A binder for this site on bacterial aspartate carbamoyltransferase has to cover a chemically mixed surface. Helices, strands and loops place hydrophobic side chains beside histidines, hydroxyl groups and charges, and any polar group that is buried needs a partner to replace the water it loses.

Target sequence: MGSQVMPFDLNKTQHIFQMTDNGGIQLVVVKDSKDTDQISLIRQHLQHEAIRFQSGDFSDPTSLHGTSMPGISELSKGAANIRIEYSELPDGAQIAFMTDDIHLITAIHRWFGAQLSDHGSDATYR

Starting minibinder, 94 residues: RRELTEREARRGSRRKARQVKRRVRELAKAGKISRRMKQSLNRQADDIANDKSATPDEIVKQWDSQKDVLRVYVADIPGLGRFKAFVERAADLV

Predicted starting complex, target first:
Amino acid sequence: MGSQVMPFDLNKTQHIFQMTDNGGIQLVVVKDSKDTDQISLIRQHLQHEAIRFQSGDFSDPTSLHGTSMPGISELSKGAANIRIEYSELPDGAQIAFMTDDIHLITAIHRWFGAQLSDHGSDATYR
Amino acid sequence: RRELTEREARRGSRRKARQVKRRVRELAKAGKISRRMKQSLNRQADDIANDKSATPDEIVKQWDSQKDVLRVYVADIPGLGRFKAFVERAADLV
């Protein structure tokens, strides 16, 4: 029942999408570093998502049928050529996406751009 | 936001792609973005402009997404206020 929607409170968290020359890094952190419950939820969710991404599953279960986010088709097909690494942050977690393939780098960047549009004020660049 | 016709959306999308790629070249020449990032930004603009299957609403959303990407790269570059204003207008296809 909410596991496919963000399991942590978007009002208490910040999403950062950082584009890099070889891909990108998605960070999710709490606004209050004492909120250990939200930190745990972030880490659990991102660990699960990293496994899904590595298997080629970039789907968003809330997406409408027939509508896809930019870059997802390429990412799903090429996931084996992307190094996807989960790591903890003091206040949350991150997933790093790394590849040498310009087509996949472009797909990551388009996908991150679309995620910023979908998240609005809950997401930032750095 | 009014409904765009397919013709208006595609014409505006091609125009924006040309404008974006020109500014990306200027950023790269100024040393503000790497060669790899220049390639990615140019490909993103081309992917949006060449997507024959996208509806007008999808074209607008994709340019909005690229506006946010471009804002990241211009936010800390001194003297690029005019380009920043262009980036903020990139979501307007006509």

Every structure and binding outcome here is computed rather than measured.

The binder meets the target through a loop residue, S34, and two helices. Its helix 2 lies along target residues I102 to R110, while its helix 3 reaches target M19, G113 and Y125. Each round makes one or more swaps in the current lead, initially the starting design, and is judged against it.

Consider Q44R. The binder's predicted affinity for the target is greatly lowered. Q44, in helix 2, rests against target T106 and R110, whereas the arginine variant cannot be placed reliably. Repulsion from the positive charge of R110 is a plausible cause, though there is no dependable structure to confirm it.

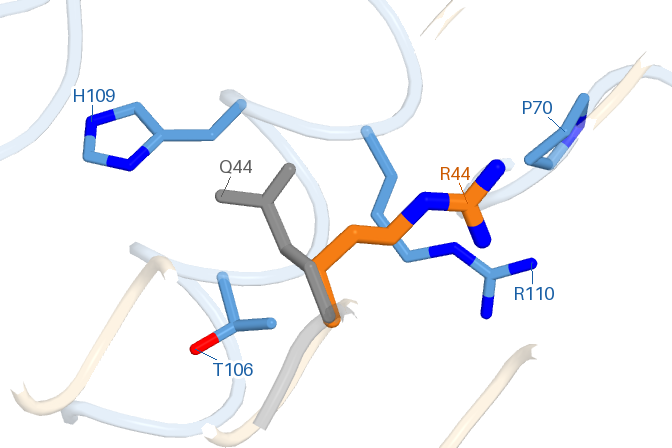
Q44R laid onto the earlier pose, with the old side chain gray, the new one orange, and target P70, T106, H109 and R110 blue. These views use one predicted model apiece and draw its polar contacts as dashes; a bond that most other predictions lack is treated as absent in the text.

The S40P variant is dropped, as it is predicted to bind far worse. S40 in helix 2 forms a hydrogen bond to target H109; with proline, no trustworthy complex emerges. Proline lacks both the hydroxyl and a backbone NH, so it may remove that bond and distort the helix at once.

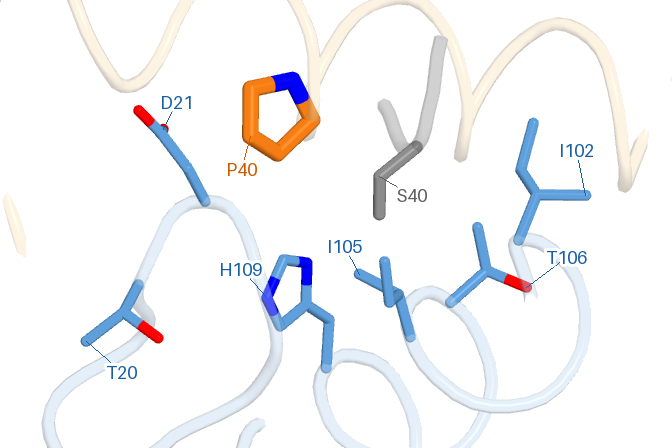
S40P with target T20, D21, I102, I105, T106 and H109.

For S34P+K61V, the modelled interface is worse than that of the current lead. S34 hydrogen-bonds to target D21, while K61 in helix 3 has no lasting contact with the target. The variant's placement is uncertain. Loss of the serine hydroxyl is the more obvious suspect, but this round cannot separate the swaps.

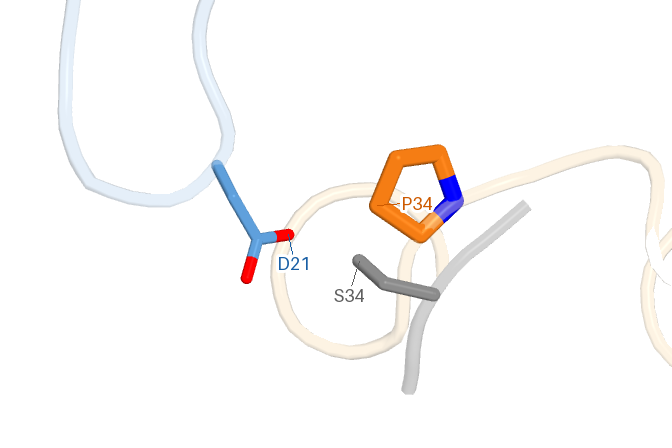
S34P with target D21.

Next comes S65Q. Predicted affinity improves, and the variant becomes the current lead. Serine at this helix 3 position hydrogen-bonds to the backbone of target G113. Glutamine instead lies against target A114, and the binder shifts. The longer side chain may allow a better overall seating, which would explain how giving up a hydrogen bond can pay.

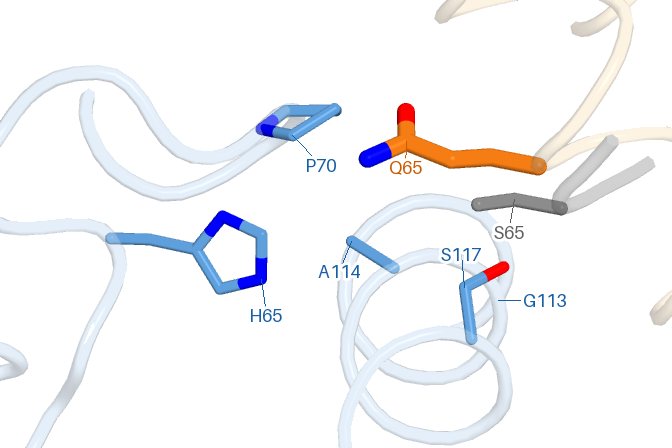
S65Q with target H65, P70, G113, A114 and S117.

Bearing R43Q, the binder is expected to bind less strongly. From helix 2, R43 touches target I102 and T106 and hydrogen-bonds to target H103. The shorter glutamine keeps only the T106 contact, which suggests that reaching the patch around H103 matters.

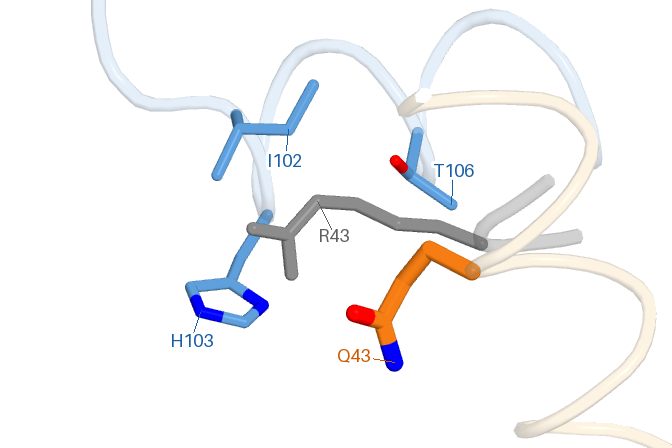
R43Q with target I102, H103 and T106.

Consider R36G. Relative to the current lead, computed affinity falls sharply. R36 in helix 2 lies against target D21 and I105; glycine holds no steady contact, and the binder moves. Removing the side chain probably uncovers that surface, and glycine's flexibility may also loosen the helix.

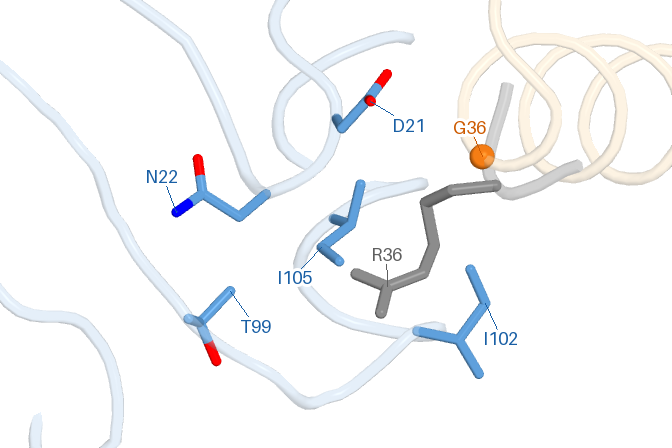
R36G with target D21, N22, T99, I102 and I105.

The M37S variant is set aside, with weaker predicted binding. M37 in helix 2 leans on target H109, whereas serine hydrogen-bonds to target D21 in an altered pose. The new bond apparently does not repay the loss of a long nonpolar side chain against the histidine ring.

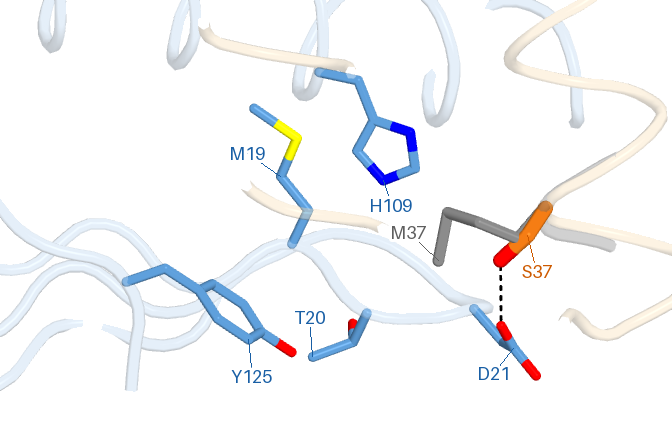
M37S with target M19, T20, D21, H109 and Y125.

For S34H, the predicted interface is far worse than the current lead's. Histidine in the binder's loop still touches target D21, but without serine's hydrogen bond. The binder also shifts, and its R36 loses contact with target I105. The ring may be too bulky for a place where a small hydroxyl meets the carboxylate.

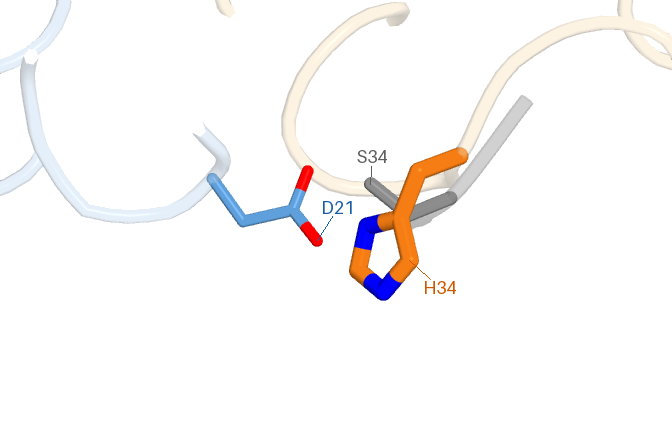
S34H with target D21.

The next swap is Q39F. Predicted affinity worsens greatly. Both glutamine and phenylalanine at this helix 2 position sit against target I102, so the contacts do not explain the loss. A hydrophobic neighbor on the target is no guarantee that a more hydrophobic side chain will help.

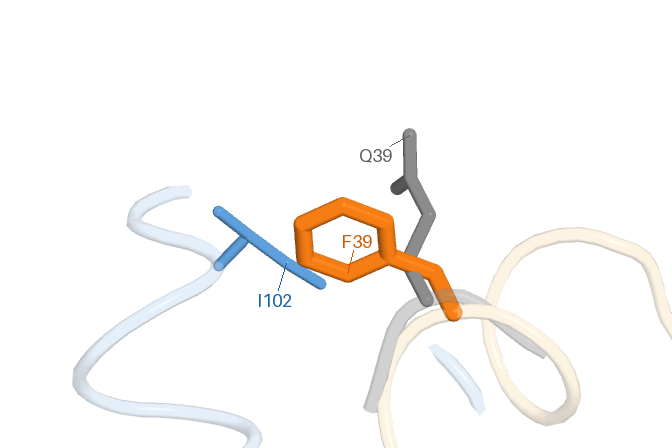
Q39F with target I102.

Bearing Y73V, the binder is predicted to bind far more strongly, and the swap joins S65Q in the current lead. Y73 in helix 3 presses against target M19 and Y125, while valine only grazes M19. Since less contact accompanies the gain, one inference is that the tyrosine ring crowds these strand residues and valine lets the helix settle more comfortably.

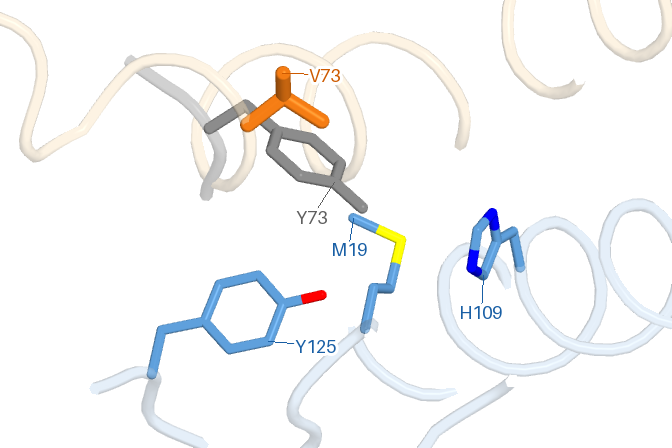
Y73V with target M19, H109 and Y125.

Consider S34Y. Modelled affinity is much lower than that of the current lead. Tyrosine lies against target D21 without serine's hydrogen bond, and a new backbone hydrogen bond between binder R36 and D21 does not make up the difference. As with histidine, a large ring seems a poor substitute for the small donor in this loop.

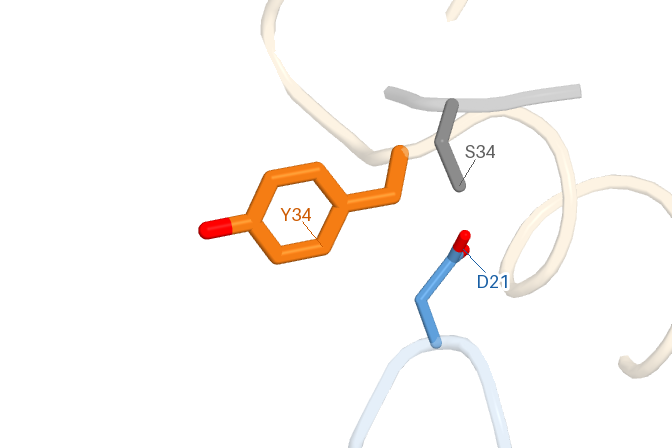
S34Y with target D21.

The Q65L variant is dropped for weaker computed binding. Glutamine contacts target A114, whereas leucine meets P70 in a target loop. The two side chains are of broadly similar size, so the loss suggests that the polar amide contributes something here that a hydrocarbon cannot.

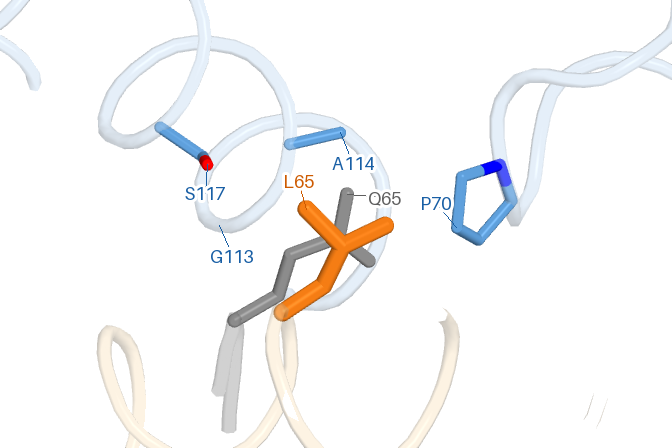
Q65L with target P70, G113, A114 and S117.

For S40H+I48E, the interface is predicted to be far worse. In the current lead's helix 2, S40 hydrogen-bonds to target H109 and I48 just brushes target R110. The variant has no reliable docked arrangement. Histidine may be too large for the space beside H109, although the new charge at binder position 48 could also be responsible.

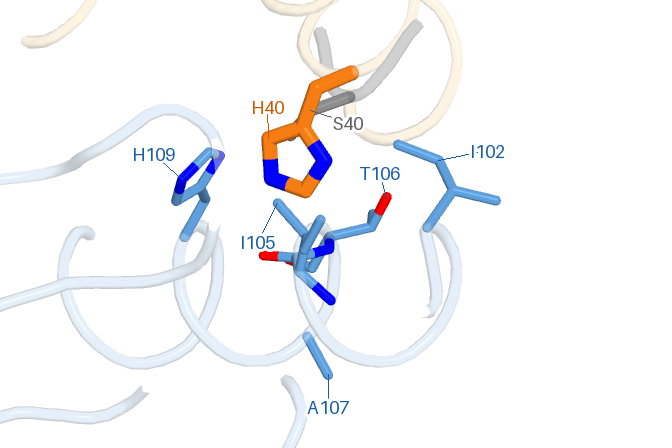
S40H laid onto the earlier pose, with target I102, I105, T106, A107 and H109.

Next comes S40R+I48M. Expected affinity worsens greatly. The serine that bonds to target H109 and the isoleucine that skims target R110 are again replaced, and again the binder cannot be placed with confidence. Methionine keeps position 48 nonpolar, which points toward bulk at position 40 as the shared problem, though neither round isolates it.

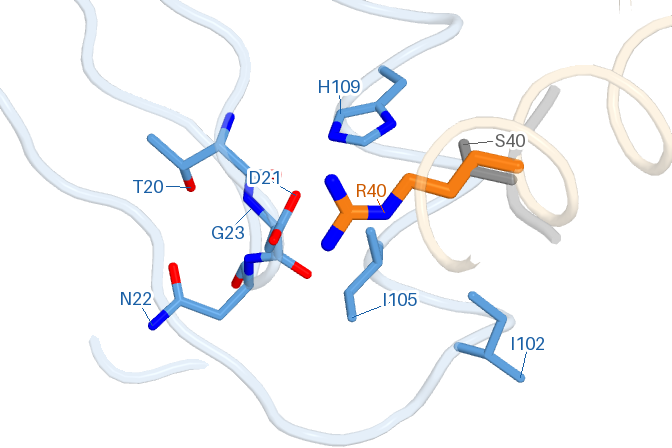
S40R laid onto the earlier pose, with target T20, D21, N22, G23, I102, I105 and H109.

Bearing R43E+D68A, the binder is predicted to bind more strongly, and both swaps enter the current lead. Glutamate gives up arginine's contact with target I102 but still touches H103 and T106 and hydrogen-bonds to H103. Histidine can donate or accept a hydrogen bond, which may be why partners of opposite charge both engage it. In helix 3, D68 touches target L116 and hydrogen-bonds to target S117, while alanine simply rests against S117. Alanine may spare the cost of stripping water from a carboxylate, but the gain can be credited only to the pair.

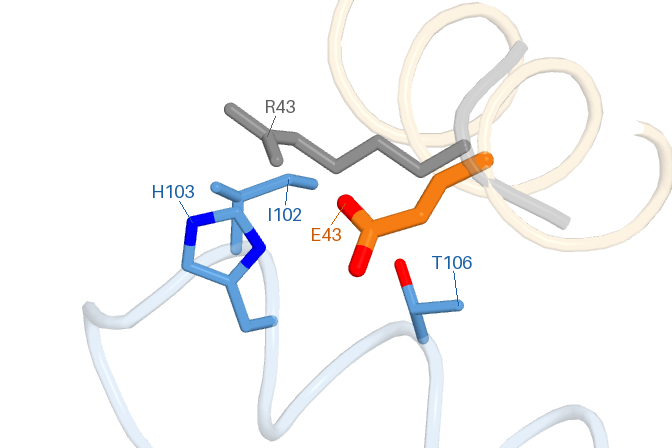
R43E with target I102, H103 and T106.

Consider S40N+E43H. Predicted affinity is neither clearly raised nor lowered, so the current lead stands. N40 trades serine's hydrogen bond to target H109 for one to the backbone of target D21, and lies against I105 and H109. H43 still touches target H103 and T106, adds I102, and hydrogen-bonds to T106 instead of H103. Elsewhere, binder Q44 leaves target R110 for T106 and H109, hydrogen-bonding to the latter, while binder Q39 and Q65 lose their contacts with target I102 and S117, respectively. Gains and losses appear to cancel.

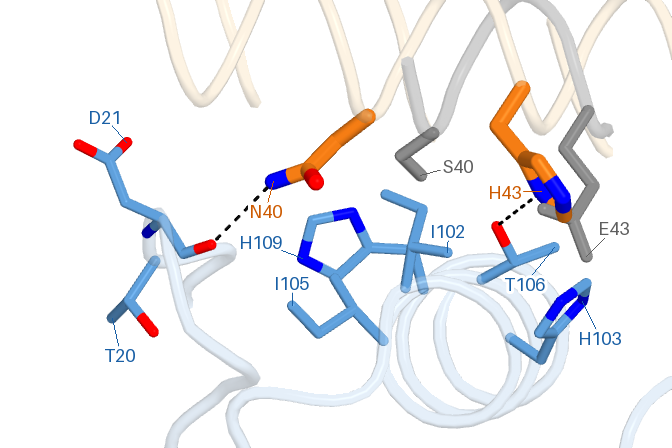
S40N+E43H with target T20, D21, I102, H103, I105, T106 and H109.

The V72W variant brings no real gain or loss in predicted binding and is not carried forward. V72 in helix 3 sits on target strand residues M19, A123, T124 and Y125. Tryptophan keeps M19 and Y125, reaches target Q18 and hydrogen-bonds to the backbone of target F17. These additions may only offset the contacts lost with A123 and T124.

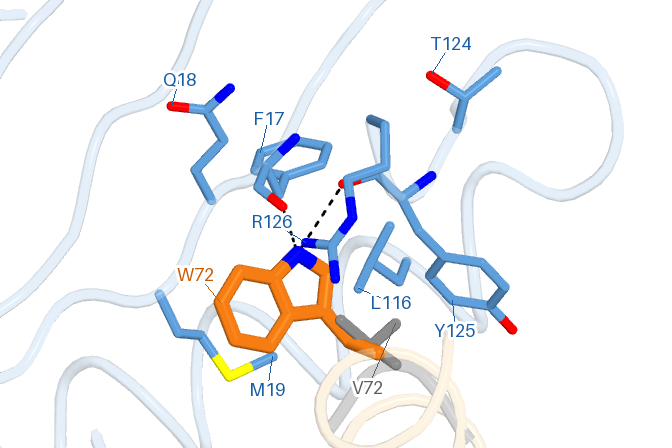
V72W with target F17, Q18, M19, L116, T124, Y125 and R126.

For V72A, the modelled interface is about equal to that of the current lead, which keeps its valine. Alanine makes only glancing contact with target M19, L116 and Y125, and binder A68 no longer meets target S117. The contacts do not explain why this costs so little, but together with tryptophan the result suggests that position 72 tolerates a wide range of sizes.

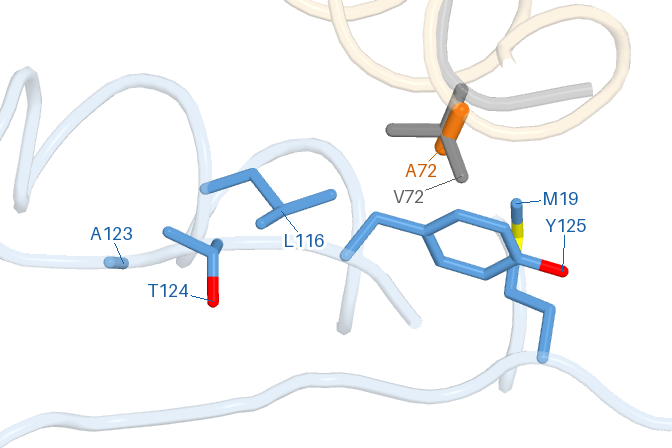
V72A with target M19, L116, A123, T124 and Y125.

The best design of the series carries R43E+S65Q+D68A+Y73V. Its interface is modelled with confidence, and it is predicted to bind far better than the start.

Final sequence: RRELTEREARRGSRRKARQVKRRVRELAKAGKISRRMKQSLNEQADDIANDKSATPDEIVKQWDQQKAVLRVVVADIPGLGRFKAFVERAADLV

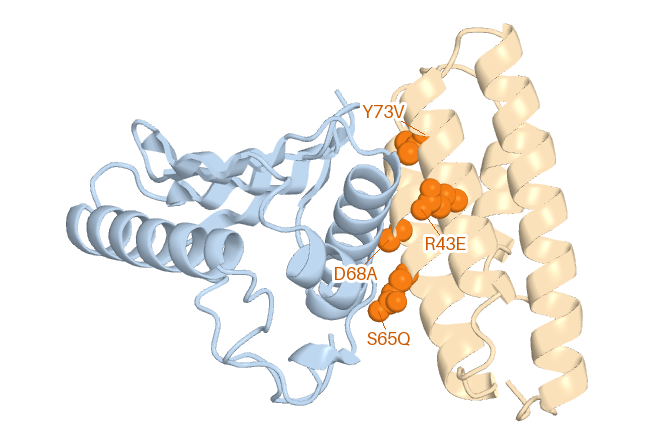
The whole final complex, with the target pale blue, the binder pale orange, and side chains that differ from the start as orange spheres.

Along the binder's loop and helix 2, the predictions favor compact hydrogen-bonding residues flanked by longer side chains. S34 pairs with target D21 and S40 with target H109, with asparagine tolerated at 40 in the company of H43. R36 covers target D21 and I105, M37 lies against target H109 and Y125, and Q39 meets target I102. Position 43 does best with a polar side chain that stays in touch with target H103, while Q44 and D47 offer neutral and acidic partners to target R110.

Along helix 3, the predictions favor glutamine at 65, which in the final complex touches target P70, A114 and S117 and hydrogen-bonds to D118. Modest nonpolar side chains follow: A68, favored together with E43, meets target S117, and valines at 69, 72 and 73 cover the target strands around M19 and Y125. Size matters little at 72, whereas valine is strongly preferred to tyrosine at 73.

The same predictions argue against aromatic rings at binder position 34, glycine at 36, serine at 37, phenylalanine at 39, proline and probably large side chains at 40, glutamine at 43, arginine at 44 and leucine at 65.